Student: What are the two sequences?

Tutor: The target is beta-hydroxyacyl-ACP dehydratase from Galdieria yellowstonensis: MSGQGGVVRAFPSLWRKHILVNRPWLLKSQDQLWIDYEQSSCHLVKEIEPTCSCFQGHFPNNPIFPGVLLLELQFQTAAIYALHISEQQQQQQQLFYLDVPTLKTCRFRQLVKPLDKLDIVGKALDSKTNSESLNHPQTRWNFQATISRHSKIVAESSFVVTIVPQDSLPRTQENRARTL

The starting design is a 93-residue minibinder: SEEDRREREELIREAIRLLREIRRRDRELYEFAELILRVARIIDRSYPDKDKVRKVLEGVRDYFREIAERLRGPVPPLSKPTESMYYAFVRID

Predicted starting complex, target first:
């Protein structure tokens, strides 16, 4: 399986375990996912189901998909890329956790309705690992993400995703594993 | 400000109380509501414009009130979303 301009792969079994434990509704077996190593991006295709419970009370006779969930789709798509690259770089089987993301910018441009087919793309701009003076290395990934419908941008954001290896989590009382 | 931080914390506490009621009545809706609150807390921790953050938290609280009321029995739907619900769910900018 290949895509234009690079290797595009779907890895549902490995990263789905990390993501599905924390956000099980987001990735379903019919959702399509690609990773583009040359563009440093992850692309998720998701169709908005009309039976989604999030439409209850939102809004009568005018169902609109919540904007905060559009942001979550962008976070998780970017996180899949960061987790995938981190797992490919390790020499042993390492579990990773997602720290709380840092949102920098966010904009919703168009309403999203039932049956909309969304293209969610998270593009990694750079990454930096902070391991110099600490025994708790973390990798910070700067992302720019978009959601499109029929080649038109409906939402966009920029944020930092932080990846923490499980071995580097302190066992003391002040720290705990985090998720998106 | 200190007062603003306390107001945001109270909005989160109220949302958590409402979320527990939603969980008891509709597990599927609870899972969406829990996710919505989780994202709102990410925004609260990191987004710099705290006036916008407060509007998001108010919108989440307002939405949770609406769905909790609907779950208690037949309740007429709101004729209009609150300003904060609209901001949180349609326009974060």
């Amino acid at each position: 399986m290949s895509g234009q301009g690079g290797v595009v792969r779907a890895f549902p079994s490995l990263w789905r375990k990390h993501i599905l434990v924390n956000r099980p509704w987001l990735l379903k077996s019919q959702d399509q996912l690609w990773i583009d190593y040359e563009q440093s991006s992850c692309h998720l295709v998701k169709e908005i189901e009309p039976t989604c419970s999030c439409f209850q009370g939102h809004f009568p006779n005018n169902p609109i998909f919540p904007g905060v969930l559009l942001l979550e789709l962008q976070f998780q798509t970017a996180a899949i890329y960061a987790l995938h690259i981190s797992e490919q770089q390790q020499q042993q089987q390492q579990l990773f956790y997602l720290d709380v993301p840092t949102l920098k910018t966010c904009r919703f441009r168009q309403l999203v309705k039932p049956l909309d087919k969304l293209d969610i793309v998270g593009k990694a701009l750079d990454s930096k690992t902070n391991s110099e003076s600490l025994n708790h290395p973390q990798t910070r990934w700067n992302f720019q993400a978009t959601i499109s419908r029929h080649s038109k941008i409906v939402a966009e954001s920029s944020f930092v995703v932080t990846i923490v290896p499980q071995d580097s989590l302190p066992r003391t009382q002040e720290n705990r594993a985090r998720t998106l | 400000s200190e007062e603003d931080r306390r107001e945001r914390e109270e909005l989160i506490r109220e949302a958590i109380r409402l979320l527990r009621e939603i969980r008891r009545r509709d597990r599927e809706l609870y899972e969406f509501a829990e996710l919505i609150l989780r994202v709102a807390r990410i925004i609260d921790r990191s987004y710099p414009d705290k006036d916008k953050v407060r509007k998001v938290l108010e919108g989440v609280r307002d939405y949770f009130r609406e769905i909790a009321e609907r779950l208690r029995g037949p309740v007429p739907p709101l004729s209009k979303p609150t300003e904060s619900m609209y901001y949180a769910f349609v326009r974060i900018d």

Student: Where does the binder sit?

Tutor: Its second helix lies along the target's V68, L69, L71, E72 and F75, reaching S53 at one end and the strand around L103 at the other. Its third and fourth helices and a nearby loop meet the target's Q56 to P60 loop and the area around F108. Every structure and outcome here is computed, not measured.

Student: Do L29I, S46G and F89Q together cost us any binding?

Tutor: No, predicted binding holds. In the second helix, I29 keeps the target's Q56 but loses S53, and G46 gives up packing on T102 and a hydrogen bond to the L103 backbone. In the fourth, Q89 trades the target's H58 and P66 to V68 for F59. The binder's I43 picks up L103, which may compensate. The starting design remains our baseline, the best so far, and only improvements replace it.

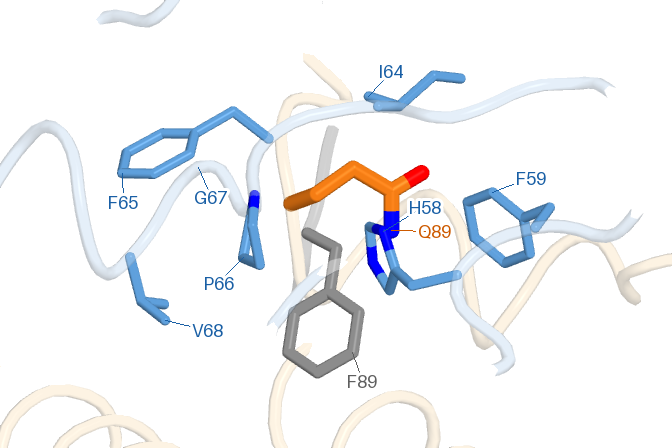
F89Q near the target's H58, F59 and P66 to V68, with the old side chain gray, the new one orange and target residues blue. Dashes in these pictures mark polar contacts in a single prediction; a bond that most other predictions lack is treated as absent in the text.

Student: How would you rate Y86F: helps, hurts or neutral?

Tutor: Neutral, by prediction. Y86 in the fourth helix has no steady target contact, and phenylalanine only grazes the target's F59, so the missing hydroxyl seems to matter little.

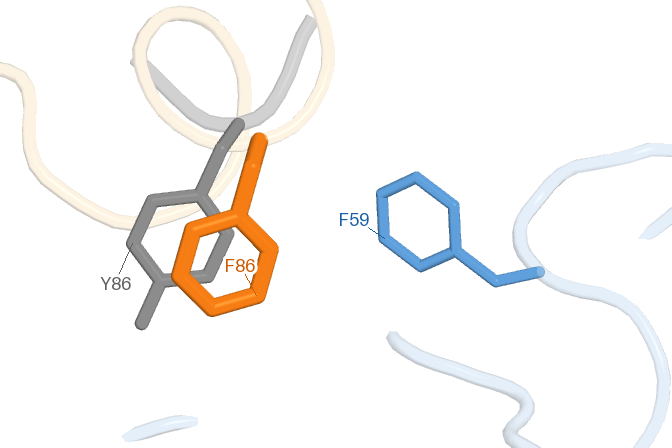
Y86F beside the target's F59.

Student: Does V39Y strengthen binding?

Tutor: No, predicted binding gets far weaker. V39, midway along the second helix, nestles against the target's V68, L71 and E72. Tyrosine hydrogen-bonds to E72 but loses the other two, and the binder's I42 comes off the target's F75. The ring is probably too large for this spot, and one hydrogen bond cannot repay the lost packing.

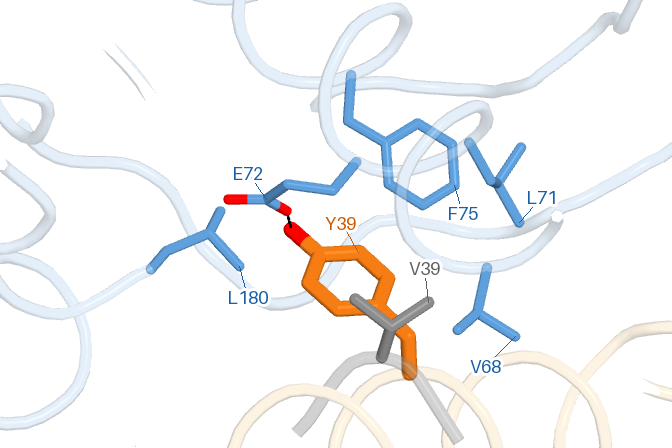
V39Y among the target's V68, L71, E72 and F75.

Student: Is there a price for P77D?

Tutor: None is predicted. The binder's loop proline rests on the target's P60, while aspartate makes no lasting contact. That peripheral touch looks dispensable.

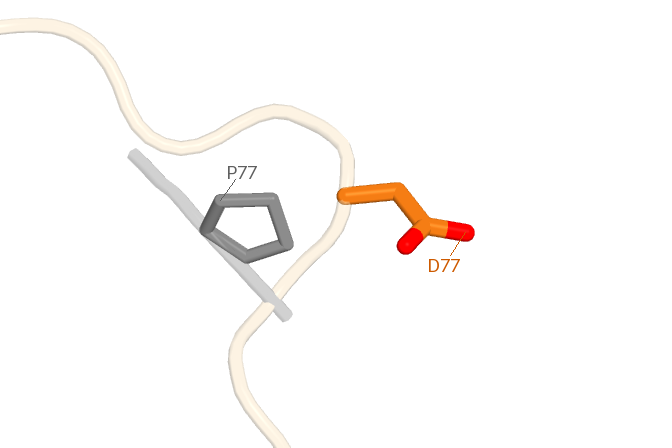
P77D, with the old binder laid onto the new pose and no target residue close enough to draw.

Student: What is your rating for R45P?

Tutor: It hurts badly in the prediction. R45 leans on the target's V100, and proline does not. Farther back along the second helix, E28, F32 and R38 also lose target contacts. Proline lacks the backbone NH that helical hydrogen bonding needs, so it may distort the whole binding helix.

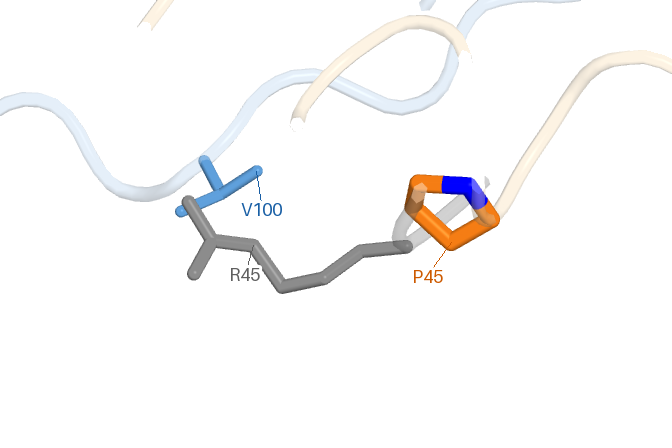
R45P beside the target's V100.

Student: Does V39P make binding tighter?

Tutor: No, it is predicted to be much weaker. Of valine's three target partners, proline keeps only V68, and the binder's L35 loses E72 too. Proline likely both disturbs the helix and fills the space poorly.

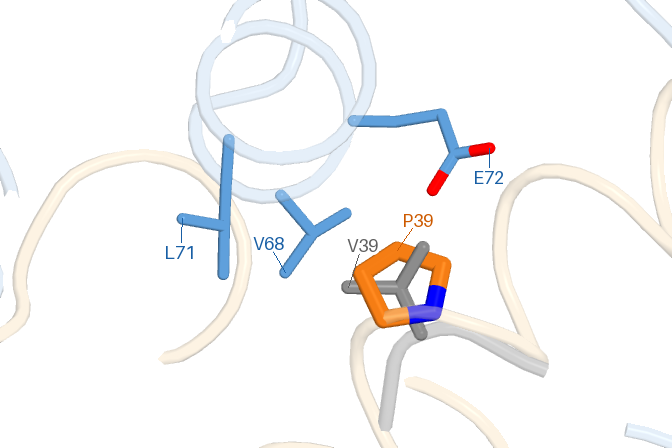
V39P against the target's V68, L71 and E72.

Student: Do we lose anything with F32D, A88I and R91D?

Tutor: No, modelled binding stays level. F32, early in the second helix, covers the target's C52, S53, C54 and L69. Aspartate replaces that packing with hydrogen bonds to S53 and the C54 backbone. In the fourth helix, I88 makes backbone hydrogen bonds with the target's G67 and V68, while D91 loses arginine's faint contact with F108. Gains and losses may cancel, but we cannot separate them.

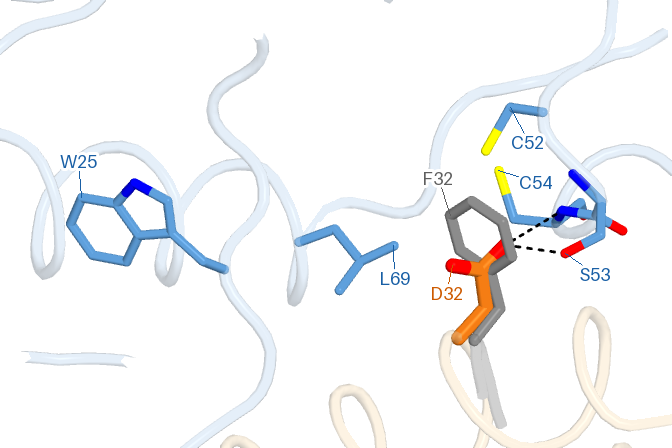
F32D near the target's C52, S53, C54 and L69.

Student: Does I43E help, hurt or do neither?

Tutor: It is predicted to hurt severely. I43 in the second helix packs against the target's L71, and with glutamate the binder finds no reliable placement, so new contacts cannot be described. Burying a charge against a hydrophobic surface is the likely trouble.

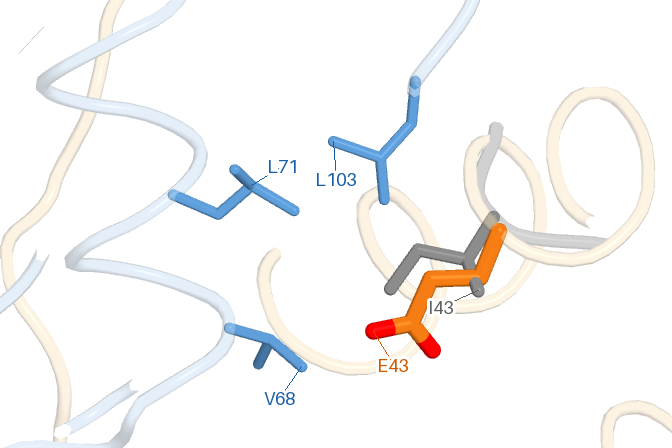
I43E laid onto the earlier design's pose, near the target's V68, L71 and L103.

Student: Does F32T strengthen binding?

Tutor: Yes, it strengthens predicted binding. Threonine gives up the ring's contacts with the target's C52 and L69, keeps packing on C54, and hydrogen-bonds to S53 as the binder's E28 lets go of it. Aspartate also bonded to S53, so this edge seems to accept small polar groups, and threonine may suit it by offering both a hydroxyl and a methyl. F32T enters the baseline.

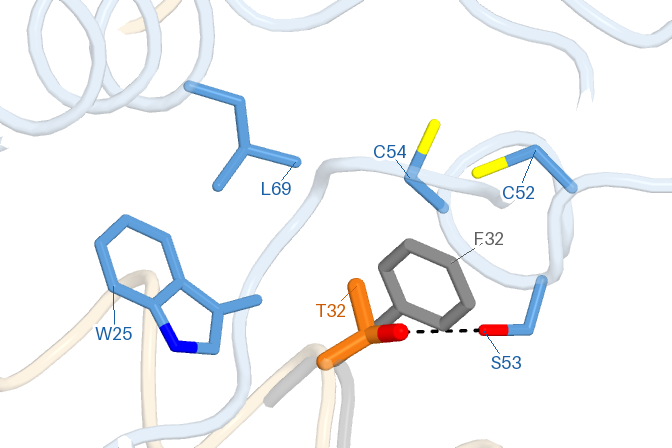
F32T beside the target's C52, S53, C54 and L69.

Student: Do L35F, R41H and V90L cost us binding?

Tutor: Yes, the predicted loss is large. L35 in the second helix sits on the target's L26, L69 and E72, and phenylalanine adds R23 and P24. Binder position 41 has no steady contact either way. In the fourth helix, L90 leaves the target's I64 and L111 and just brushes F108. Crowding at 35 is possible, but no single mutation can be blamed.

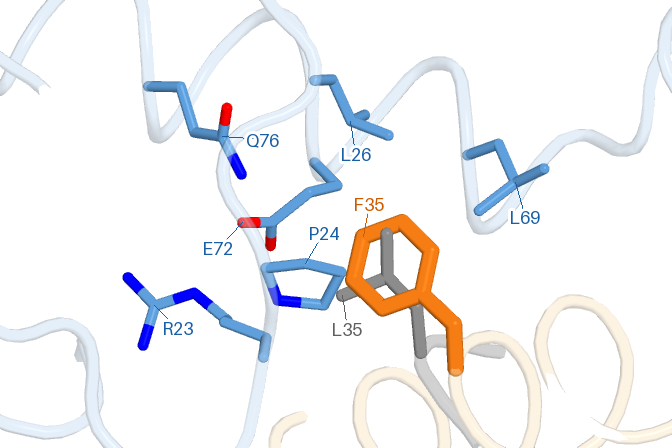
L35F among the target's R23, P24, L26, L69 and E72.

Student: How does R91S rate?

Tutor: Neutral in the model. Arginine and serine both only skim the target's F108, so this fourth-helix side chain appears to contribute little.

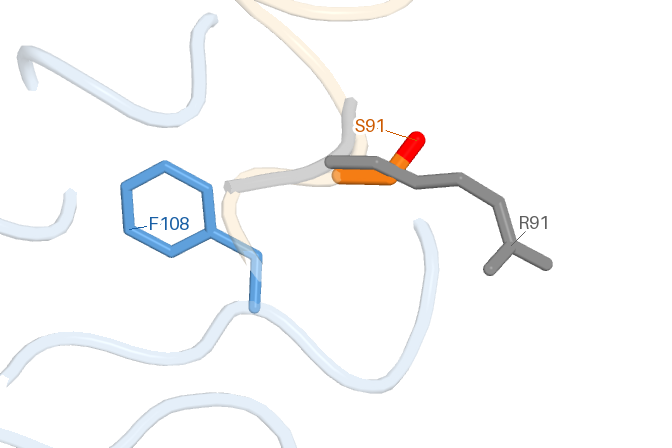
R91S near the target's F108.

Student: Is binding stronger with I42F?

Tutor: No, it is expected to be far weaker. In the baseline, I42 of the second helix fits against the target's F75, P101 and L180. Phenylalanine keeps P101 but shifts toward T102 and L103, losing the other two. It is still hydrophobic, which suggests that shape is the problem.

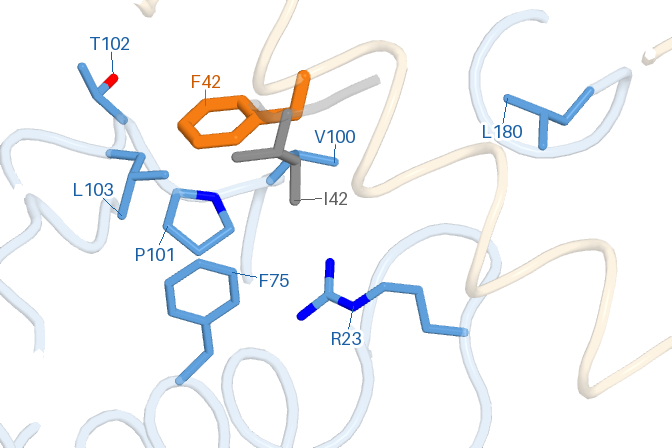
I42F among the target's F75, P101, T102, L103 and L180.

Student: Do L35I, I42L and R70E carry a cost?

Tutor: Yes, a heavy one is predicted. I35 gains the target's P24 but loses E72, and L42 keeps F75 and P101 while swapping L180 for V100. In the third helix, E70 loosens arginine's contact with the target's G57. The binder's V39 also loses L71. Even conservative swaps may upset the helix's fit, though their shares are unknown and the charge reversal could matter too.

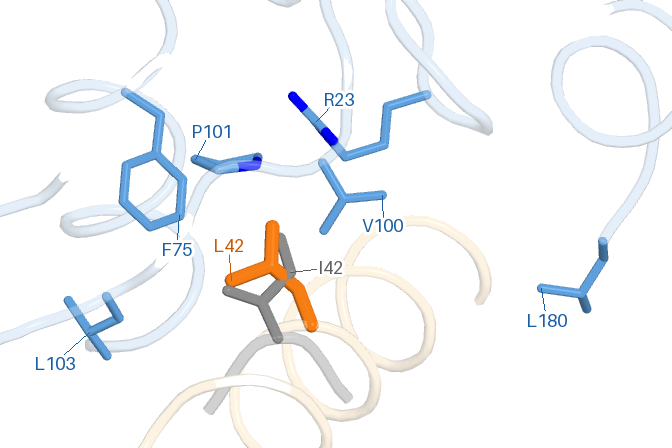
I42L near the target's F75, V100, P101 and L180.

Student: What is the verdict on D93Q?

Tutor: Predicted to be neutral. The binder's terminal aspartate lies against the target's R107, while glutamine only brushes C106 and R107. The opposite charges there apparently add little.

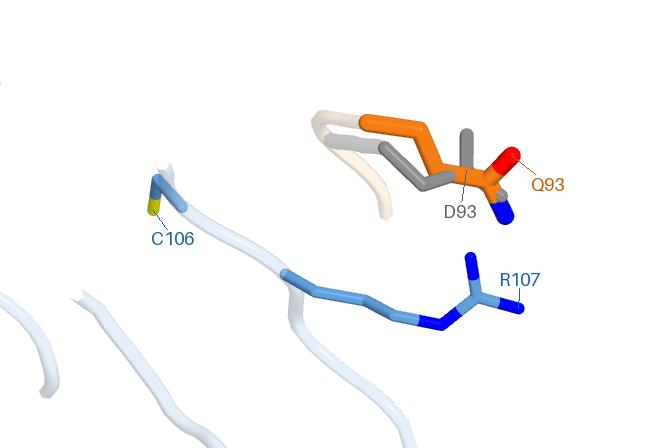
D93Q beside the target's C106 and R107.

Student: Do D49H, S79A and Y86F strengthen binding?

Tutor: Yes, predicted binding improves, and all three join F32T in the baseline. Binder positions 49, in a loop, and 86 have no steady target contact before or after, and loop residue 79 loses a faint touch on the target's P60. Elsewhere, the binder's E28, L35 and L37 gain S53, R23 and L180 respectively, while V39, I42 and S46 each lose a contact. This does not clearly explain the gain. Y86F alone was neutral on the starting design, and none of the three can be singled out.

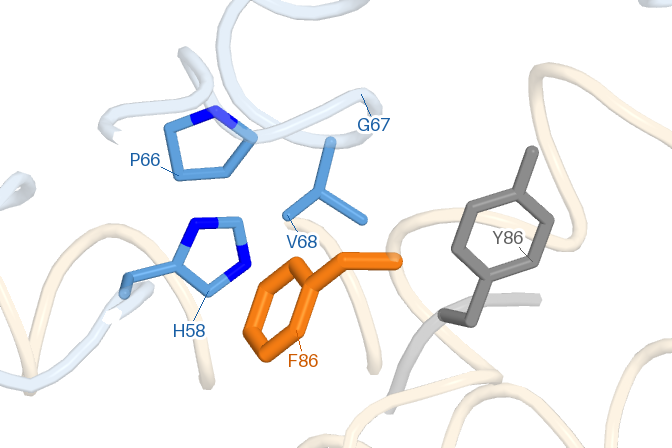
Y86F near the target's H58 and P66 to V68, with the old binder laid onto the new pose.

Student: Do we give up binding with D26N, A88L and V90L?

Tutor: Yes, predicted binding drops. N26, in a binder loop, loses a slight contact with the target's Q56. L88 grazes P66 to V68, where alanine made no steady contact, and L90 leaves L111 for a glancing touch on F108. The binder's L37 and R38 also lose the target's L180 and R23, so the larger side chains may be nudging the pose.

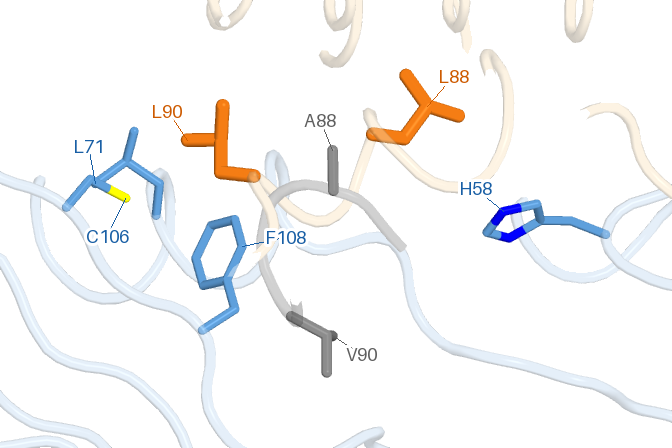
V90L and A88L with the target's H58, L71, C106 and F108, and the old binder laid onto the new pose.

Student: How do you rate E34D, L78E and F89E?

Tutor: Neutral, as computed. The shorter D34 in the second helix no longer reaches the target's L180, loop residue 78 loses its light touch on P60, and E89 leaves V68 and merely skims F108. The binder's E66 gains the target's G57. Position 89 has now lost its ring in two neutral combinations, so the ring looks optional.

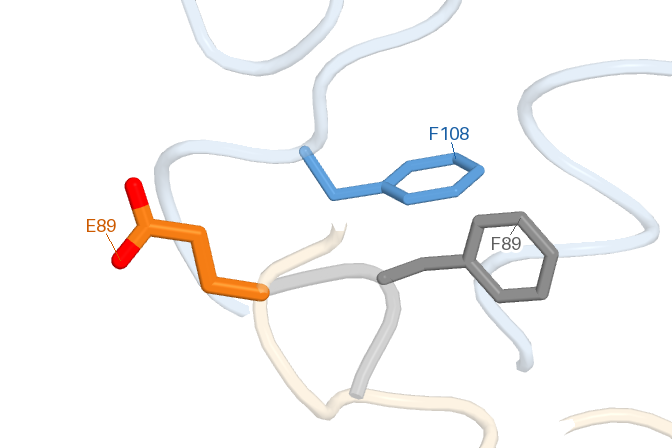
F89E near the target's F108, with the old binder laid onto the new pose.

Student: Does V90L alone strengthen binding?

Tutor: No, predicted binding stays about the same. Leucine again leaves the target's L111, brushing C106 and F108, while the binder's R41 gains a hydrogen bond to the L180 backbone. The earlier drop on this baseline therefore probably involves D26N, A88L or their interplay with V90L.

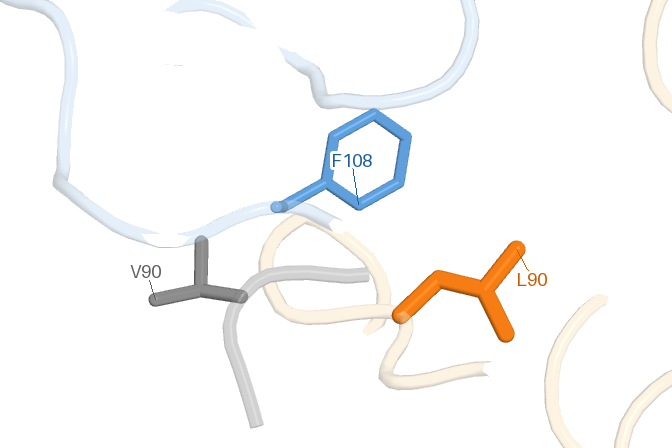
V90L near the target's F108, with the old binder laid onto the new pose.

Student: Which design is best overall?

Tutor: The one carrying F32T, D49H, S79A and Y86F, which has a confidently modelled interface and better predicted binding than the start: SEEDRREREELIREAIRLLREIRRRDRELYETAELILRVARIIDRSYPHKDKVRKVLEGVRDYFREIAERLRGPVPPLAKPTESMFYAFVRID

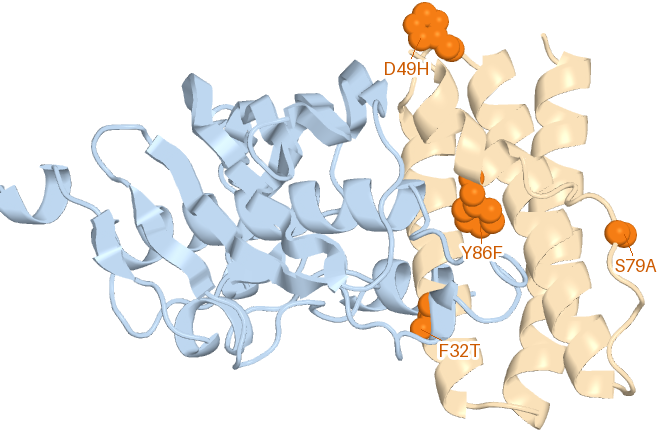
The final complex, with the target pale blue, the binder pale orange and the side chains that differ from the start as orange spheres.

Student: So what does this target want from a binder?

Tutor: The predictions favor an unbroken second helix with closely fitting aliphatic side chains: valine at 39 against the target's V68 and E72, isoleucine at 42 against F75 and P101, and isoleucine at 43 against L71. Leucine at 35 is worth keeping, though it was only changed alongside other mutations. At 32 they favor threonine, which hydrogen-bonds to the target's S53 and packs on C54.

Binder positions 77, 89, 90, 91 and 93 look more forgiving, and changes with little direct contact can help as a group. The things to avoid are aromatic rings at 39 or 42, a negative charge at 43, and proline within the binding helix.